# A nanobody interface with a Burkholderiales DNA-binding protein

## The starting design

The starting design was a 116-residue nanobody (VHH) modelled against a DNA-binding protein from Burkholderiales, possibly a single domain of it. All structures and effects on binding described here came from computation, and none from measurement. Residues are numbered sequentially along each chain, without an antibody numbering scheme.

Target sequence: MTDDLARELNEQFVQQFGPILSSAELVKALGYSSMAAYRQAITRDTVPVPLFQIRNRRGRFALARDVAIWLSEQRRSATMGGSARSTNDAK

Starting nanobody sequence: EVQLVESGGGQVETGGSLRLSCQASGSVLDSGFMAWFRQRPGKEREFVATILTGFGITTYGSSVKGRFTISRDNAKSTVYLQMNSLKPEDTAVYYCYAFHDGKESWGQGTQVTVSS

Predicted structure:
Amino acid sequence: MTDDLARELNEQFVQQFGPILSSAELVKALGYSSMAAYRQAITRDTVPVPLFQIRNRRGRFALARDVAIWLSEQRRSATMGGSARSTNDAK
Amino acid sequence: EVQLVESGGGQVETGGSLRLSCQASGSVLDSGFMAWFRQRPGKEREFVATILTGFGITTYGSSVKGRFTISRDNAKSTVYLQMNSLKPEDTAVYYCYAFHDGKESWGQGTQVTVSS
């Protein structure tokens, strides 16, 4: 199930942007509120996918595949997290 | 924190259609993703559809693909779930979900009942 979602997301990313995502795409795909927030995450080493540099290109990049895998995992976690909010836990 | 308000649930006959809406506070439609989940009677919560809000990229659960469509209206800060060809098995509480800025948010749910 997770593999199918990640594969589908990767195919769509590759179709729209190619196999490598730039900072502009990463800010949106990883859910940062701004480029500044993303840059802070880089400084704090909290970006959840591997980043790399490309010779003669500015900024950081990530593989679309890695982002797709991470997104599929966030959605899977949401399925588990939602069950914990019962009336008894709302105190 | 993002607040999510669902609407559009109700009762409909098999083969019918409904459109659910989820209005979000703030700038959640700029990045991250929104999704619909559902909880059928006696079952665990399950994934229905996702939209990557900054790109409009969508994915669907296998049981709803081809029948349900997730979409967005950025001007209204709203995500929709158009549900067509409804079946009794689609009866569930439907929940809106958002992931943005490292945080997840849930709506309170809206009941959809599909009668035979």

The nanobody lay across a largely helical surface. From CDR2, L52, F55 and I57 gathered around target F13, while K65 in the framework formed a salt bridge with target E8. Binder S31, G32 and D101 made hydrogen bonds around target K28 and the loop just after it. The binder's aromatic residues F33, F37, F47, Y97, F99 and W106 covered the target from W70 to G82.

Each candidate was made from the running best and compared with it. Replacements always refer to the nanobody.

## CDR2 and the surrounding contacts

The first candidate combined S31F, L52M and Y97W. Binder S31 had rested against target K28 and G31 and hydrogen-bonded to the backbone of Y32; L52 had touched target F13 and L71, and Y97 had touched A78. By the score, the candidate was far inferior to the starting design. No reliable pose emerged. Phenylalanine cannot supply serine's side-chain hydrogen bond, but any of the three changes could have been responsible.

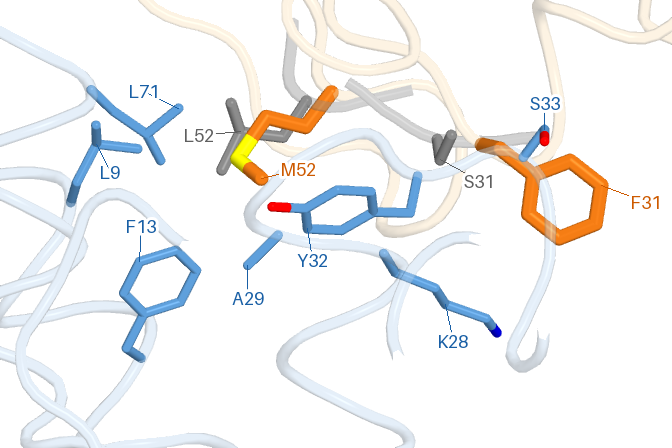
S31F and L52M near target F13, K28, Y32 and L71, with old side chains in gray, new ones in orange and target residues in blue. Only one of the repeated predictions is pictured each time, with dashes for its possible hydrogen bonds; the description keeps to bonds found in a majority of the models.

T50D replaced a CDR2 threonine that only grazed target R75. This candidate was superior by the score and became the running best. The aspartate made only light contact with target L5 and R75, and binder F33 lost its packing against R75. A negative charge near the arginine probably explained the gain, since electrostatic attraction does not require tight packing.

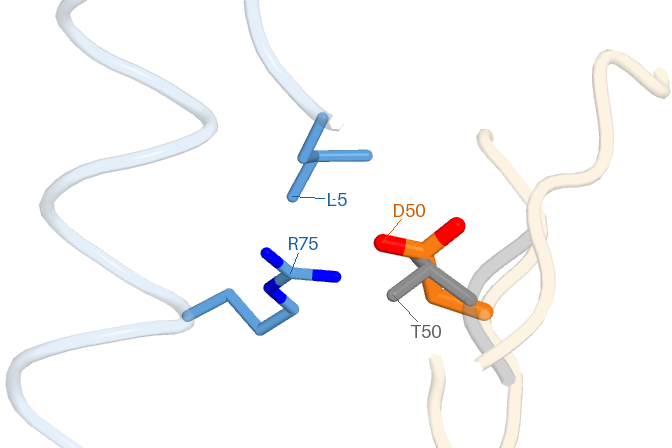
T50D beside target L5 and R75.

L52F enlarged the leucine lying against target F13 and L71. The score placed it below the running best, as an inferior candidate. The ring kept both partners and added target L9 and R75, while binder F33 lost contact with target Q74. A rigid aromatic group may have crowded this site and disturbed its neighbour, so the wider reach brought no benefit.

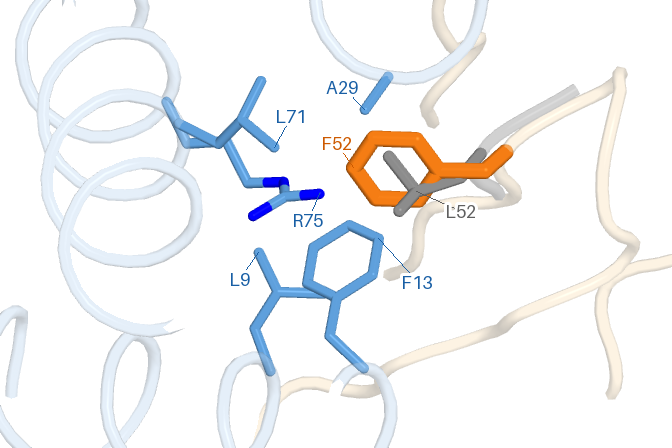
L52F among target L9, F13, L71 and R75.

S31Y, G32N and F55N were introduced together. Besides the contacts of binder S31 with the target loop, these positions had provided a backbone hydrogen bond from binder G32 to target K28, and the packing of F55 against target F13, F17, E25, K28 and A29. The result was far inferior by the score, and the complex could not be placed with confidence. Added bulk in CDR1 and a polar group on a hydrophobic patch were both plausible causes.

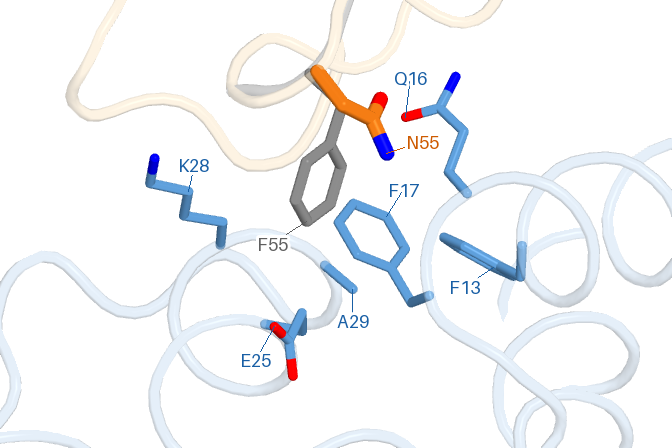
F55N, with the variant laid onto the earlier design's pose, near target F13, F17, E25, K28 and A29.

I57V shortened an isoleucine that touched target Q12, F13 and Q16. It proved inferior by the score. Valine retained only Q12, although binder F33 regained target R75. The missing carbon was apparently what let this position reach the neighbouring helical residues.

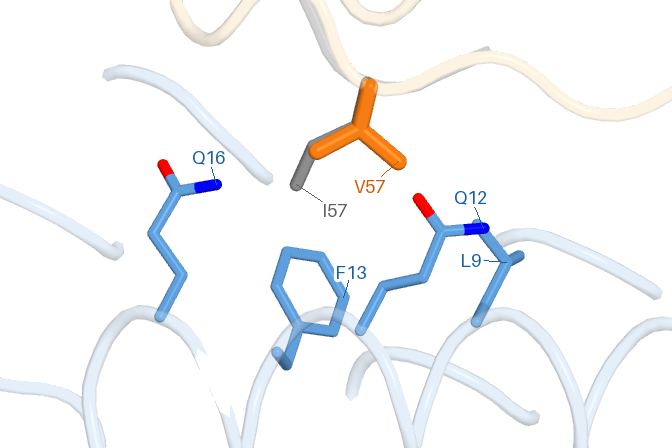
I57V beside target Q12, F13 and Q16.

F55Q exchanged the ring spanning target F13, F17, E25, K28 and A29 for an amide. This candidate, too, was inferior by the score. Glutamine stayed against the two phenylalanines but lost the other partners; binder F33 again picked up target R75. The patch offers aromatic rings, an alanine and the aliphatic stems of charged residues, and probably suited a nonpolar side chain better.

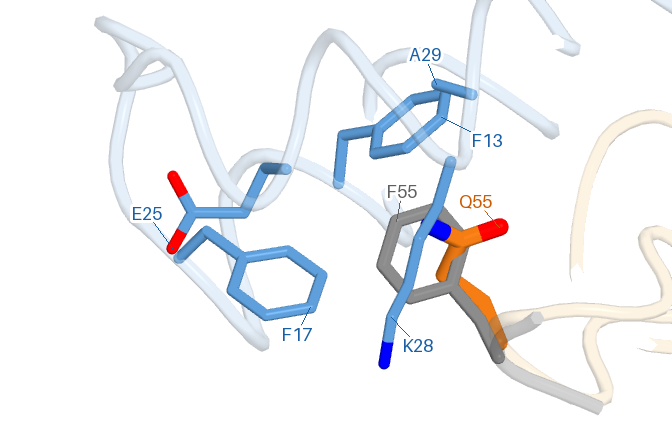
F55Q facing target F13, F17, E25, K28 and A29.

## The CDR3 edge

E104Y altered a glutamate that brushed target A78 and R85. The score left the candidate about level with the running best, and it was not retained. Tyrosine packed against target D89 and A90, near the end of the chain. That region may be too mobile for added contact to contribute much.

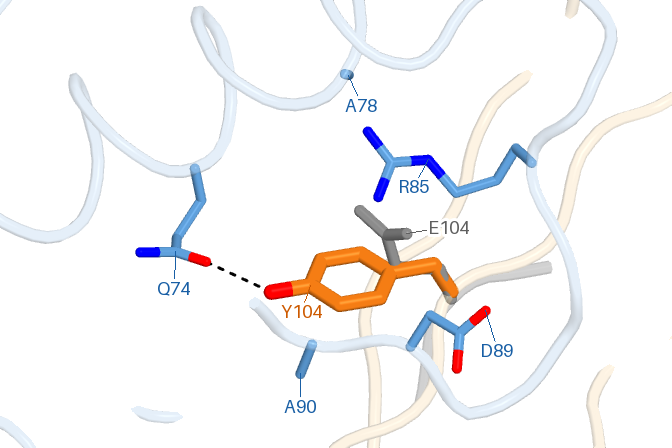
E104Y with target A78, R85, D89 and A90.

## CDR1 and CDR2 around target K28 and R75

S31I, G54D and F55L all changed residues near target K28. Binder S31 had bonded to the adjoining loop, G54 had only skimmed K28, and F55 had covered the patch running from target F13 to A29. By the score this combination was greatly inferior. It gave no dependable pose. Loss of the serine hydroxyl or of glycine's backbone freedom might have mattered, but no single replacement could be blamed.

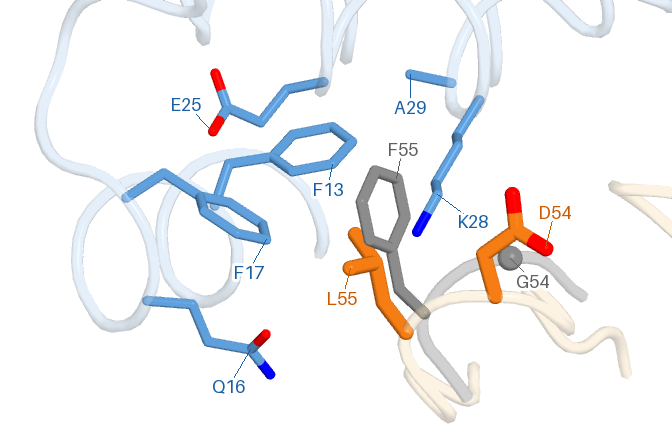
F55L and G54D, with the variant laid onto the earlier design's pose, near target F13, F17, K28 and A29.

S31K changed only the serine that met target K28, G31 and the Y32 backbone. The candidate was far inferior by the score, with no credible pose. Here a change at position 31 was sufficient on its own to unsettle the predicted complex. The site appeared to need a compact hydrogen-bonding group, and a long, positive side chain may also have been repelled by target K28.

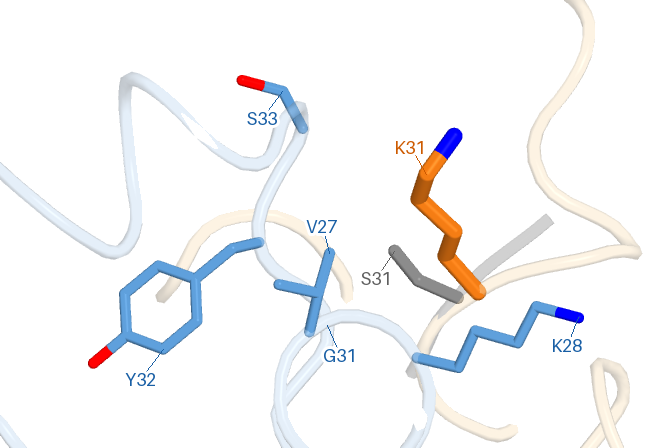
S31K beside target V27, K28, G31 and Y32.

Another candidate joined S31G, G54R and F99M. These replaced the serine bonded to the target Y32 backbone, the glycine at the fringe of target K28, and a phenylalanine resting on target W70. Judged by the score, it was inferior by a wide margin, and its placement was again uncertain. Glycine adds no bulk but lacks the hydroxyl, which was consistent with a role for the serine's hydrogen bond. The other two replacements prevented a firm conclusion.

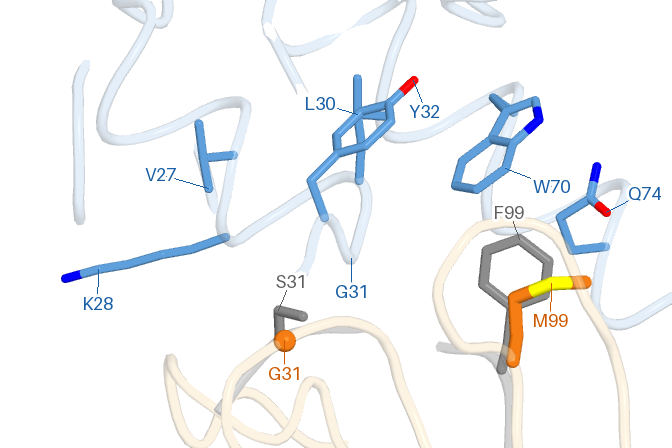
S31G and F99M near target K28, G31, Y32 and W70.

D50H replaced the aspartate lying loosely beside target L5 and R75. It was far inferior to the running best by the score. Histidine packed against target L9, but it was larger and carried no negative charge. Together with the comparison between threonine and aspartate, this suggested that the position benefited from a small acidic group near R75.

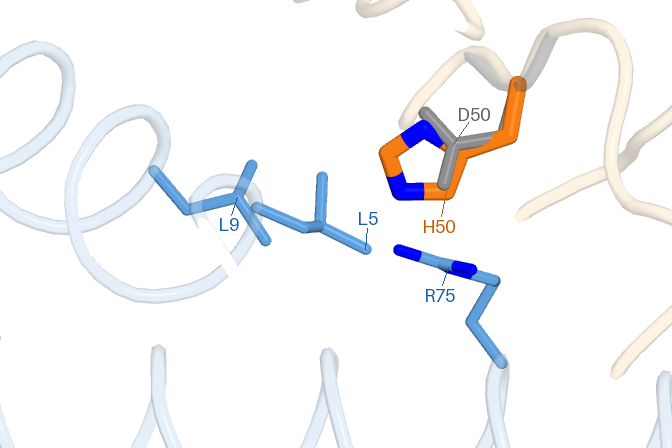
D50H with target L5, L9 and R75.

S31N put another small polar residue in place of the serine touching target K28, G31 and Y32. The score rated it inferior. Asparagine preserved those contacts, including the backbone hydrogen bond, and added target V27; binder D101 also gained a hydrogen bond to the backbone of target S33. The contacts did not explain the decline, though a somewhat larger group may have fitted less comfortably.

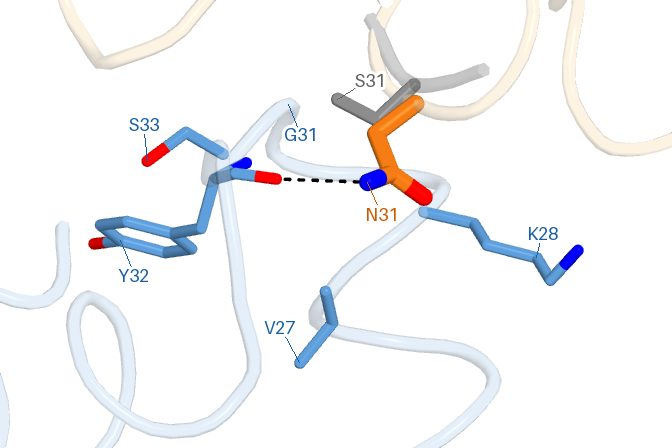
S31N against target V27, K28, G31 and Y32.

D30S, F33M and K103V formed the next candidate. Binder D30 had lightly touched target K28, F33 had packed against target L71 and Q74, and K103 had no persistent partner. The combination was inferior by the score. S30 remained marginal and V103 made no lasting contact, while M33 exchanged both former partners for target R75. Binder D101 gained a hydrogen bond to the target S33 backbone. Uncovering L71 or removing an acid near K28 could each have contributed.

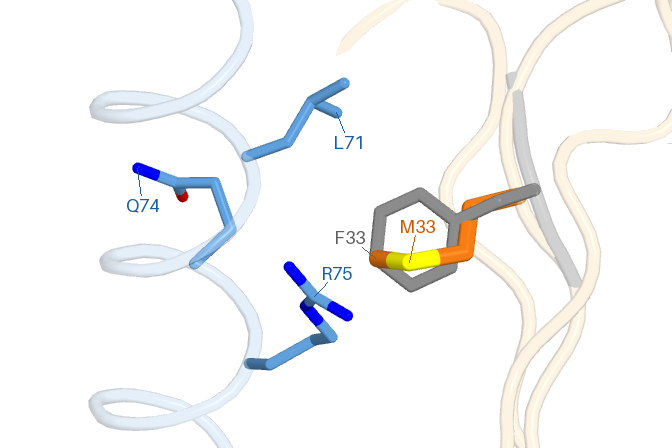
F33M beside target L71, Q74 and R75.

F33I, F55L and K103V replaced the ring on target L71 and Q74, the ring on the patch from target F13 to A29, and the unengaged lysine. By the score, this candidate was comparable to the running best, which stayed unchanged. I33 contacted target W70 and L71, L55 kept target F17, K28 and A29, and V103 remained free. Binder D101 gained packing on target Y32 and a hydrogen bond to the S33 backbone. Meanwhile, binder S31 lost its packing on target K28 and G31, and binder G32 lost its bond to K28. Gains and losses may have balanced, with aliphatic groups serving adequately in place of both rings.

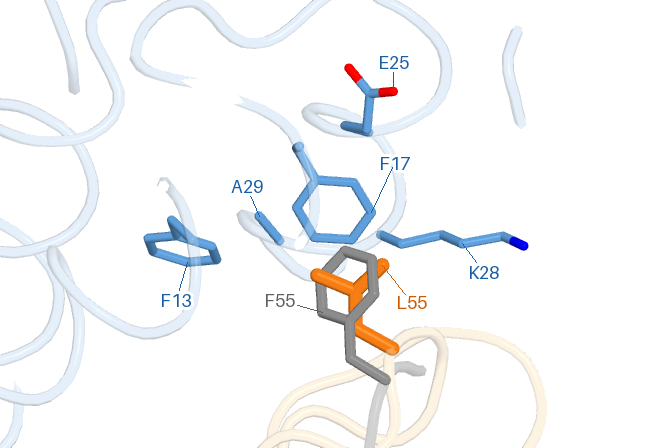
F55L facing target F13, F17, K28 and A29.

## The first target helix and the CDR2 and CDR3 contacts

T59L replaced a threonine that, in the running best, touched target L5, E8 and L9. The candidate was far superior by the score and became the running best, carrying T50D with it. Leucine packed against E8 and L9 only, and binder L52 lost target L71. The list of contacts therefore did not account for the gain. A more hydrophobic side chain probably made a better match for L9 and the aliphatic part of E8.

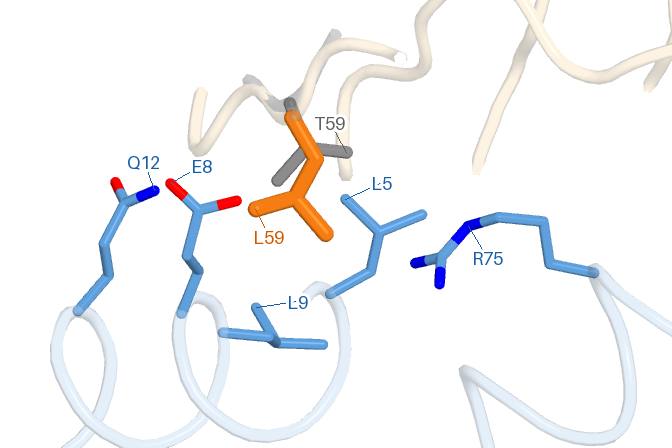
T59L beside target L5, E8 and L9.

F55L, F99Q and H100Q were then combined. Binder F55 had covered target F13, F17, E25, K28 and A29, F99 had rested on target W70, and H100 had skirted target G31, Y32 and S33. Superior by the score, this candidate became the running best. L55 contacted target F17, K28 and A29, Q99 hydrogen-bonded to target Q74, and Q100 packed on target S33. Binder L52 gained target A29 and recovered L71. Binder S31 added a hydrogen bond to the target V27 backbone but lost its packing on K28 and G31, and binder G32 lost its bond to K28. The new polar contacts and the repacking around L52 may both have helped, although no replacement was tested alone.

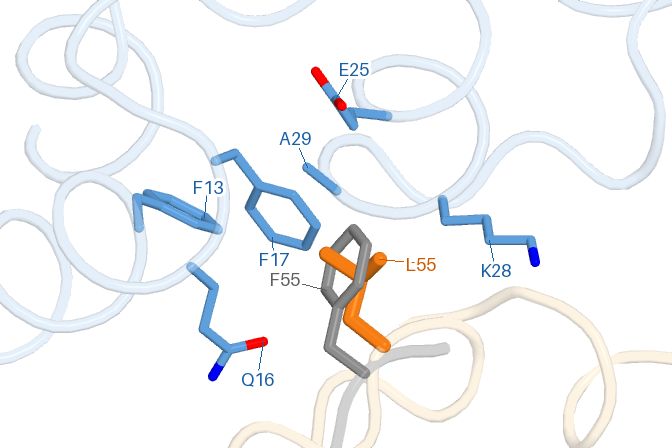
F55L near target F13, F17, K28 and A29.

## The resulting complex

The best design overall carried T50D, F55L, T59L, F99Q and H100Q. It was far superior to the start by the score, and its interface was predicted with confidence. In this model, binder D50 formed a salt bridge with target R75.

Final nanobody sequence: EVQLVESGGGQVETGGSLRLSCQASGSVLDSGFMAWFRQRPGKEREFVADILTGLGITLYGSSVKGRFTISRDNAKSTVYLQMNSLKPEDTAVYYCYAQQDGKESWGQGTQVTVSS

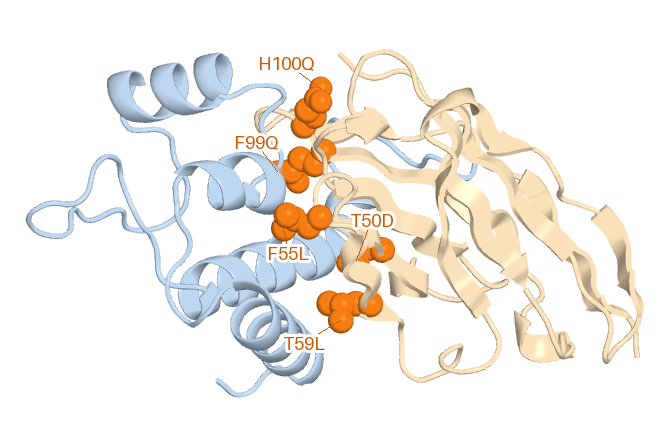
The whole final complex, with the target in pale blue, the nanobody in pale orange and side chains that differ from the start as orange spheres.

## What the target favored

The predictions favored a hydrophobic CDR2 face: leucine at binder position 59 against target E8 and L9, isoleucine at 57 against Q12, F13 and Q16, and leucine at 52 between F13, A29 and L71. Position 55 appeared to need a nonpolar group over target F17, K28 and A29, with both phenylalanine and leucine accommodated.

Around this face, they favored serine at binder position 31 for hydrogen bonding to the target backbone, and aspartate at 50 opposite target R75. Glutamines at 99 and 100 were supported only as part of a combination. The salt bridge from binder K65 to target E8, the loop contacts of binder D101, and the aromatic cover of target L71, R75 and A78 persisted in the final model, but were mostly untested individually.

The predictions argued against replacing binder S31, or placing histidine at 50, phenylalanine at 52, glutamine at 55 or valine at 57. Reaching toward the target's tail from position 104 offered no computed advantage. Throughout, a side chain's size and chemistry seemed a better guide to predicted binding than the number of residues it touched.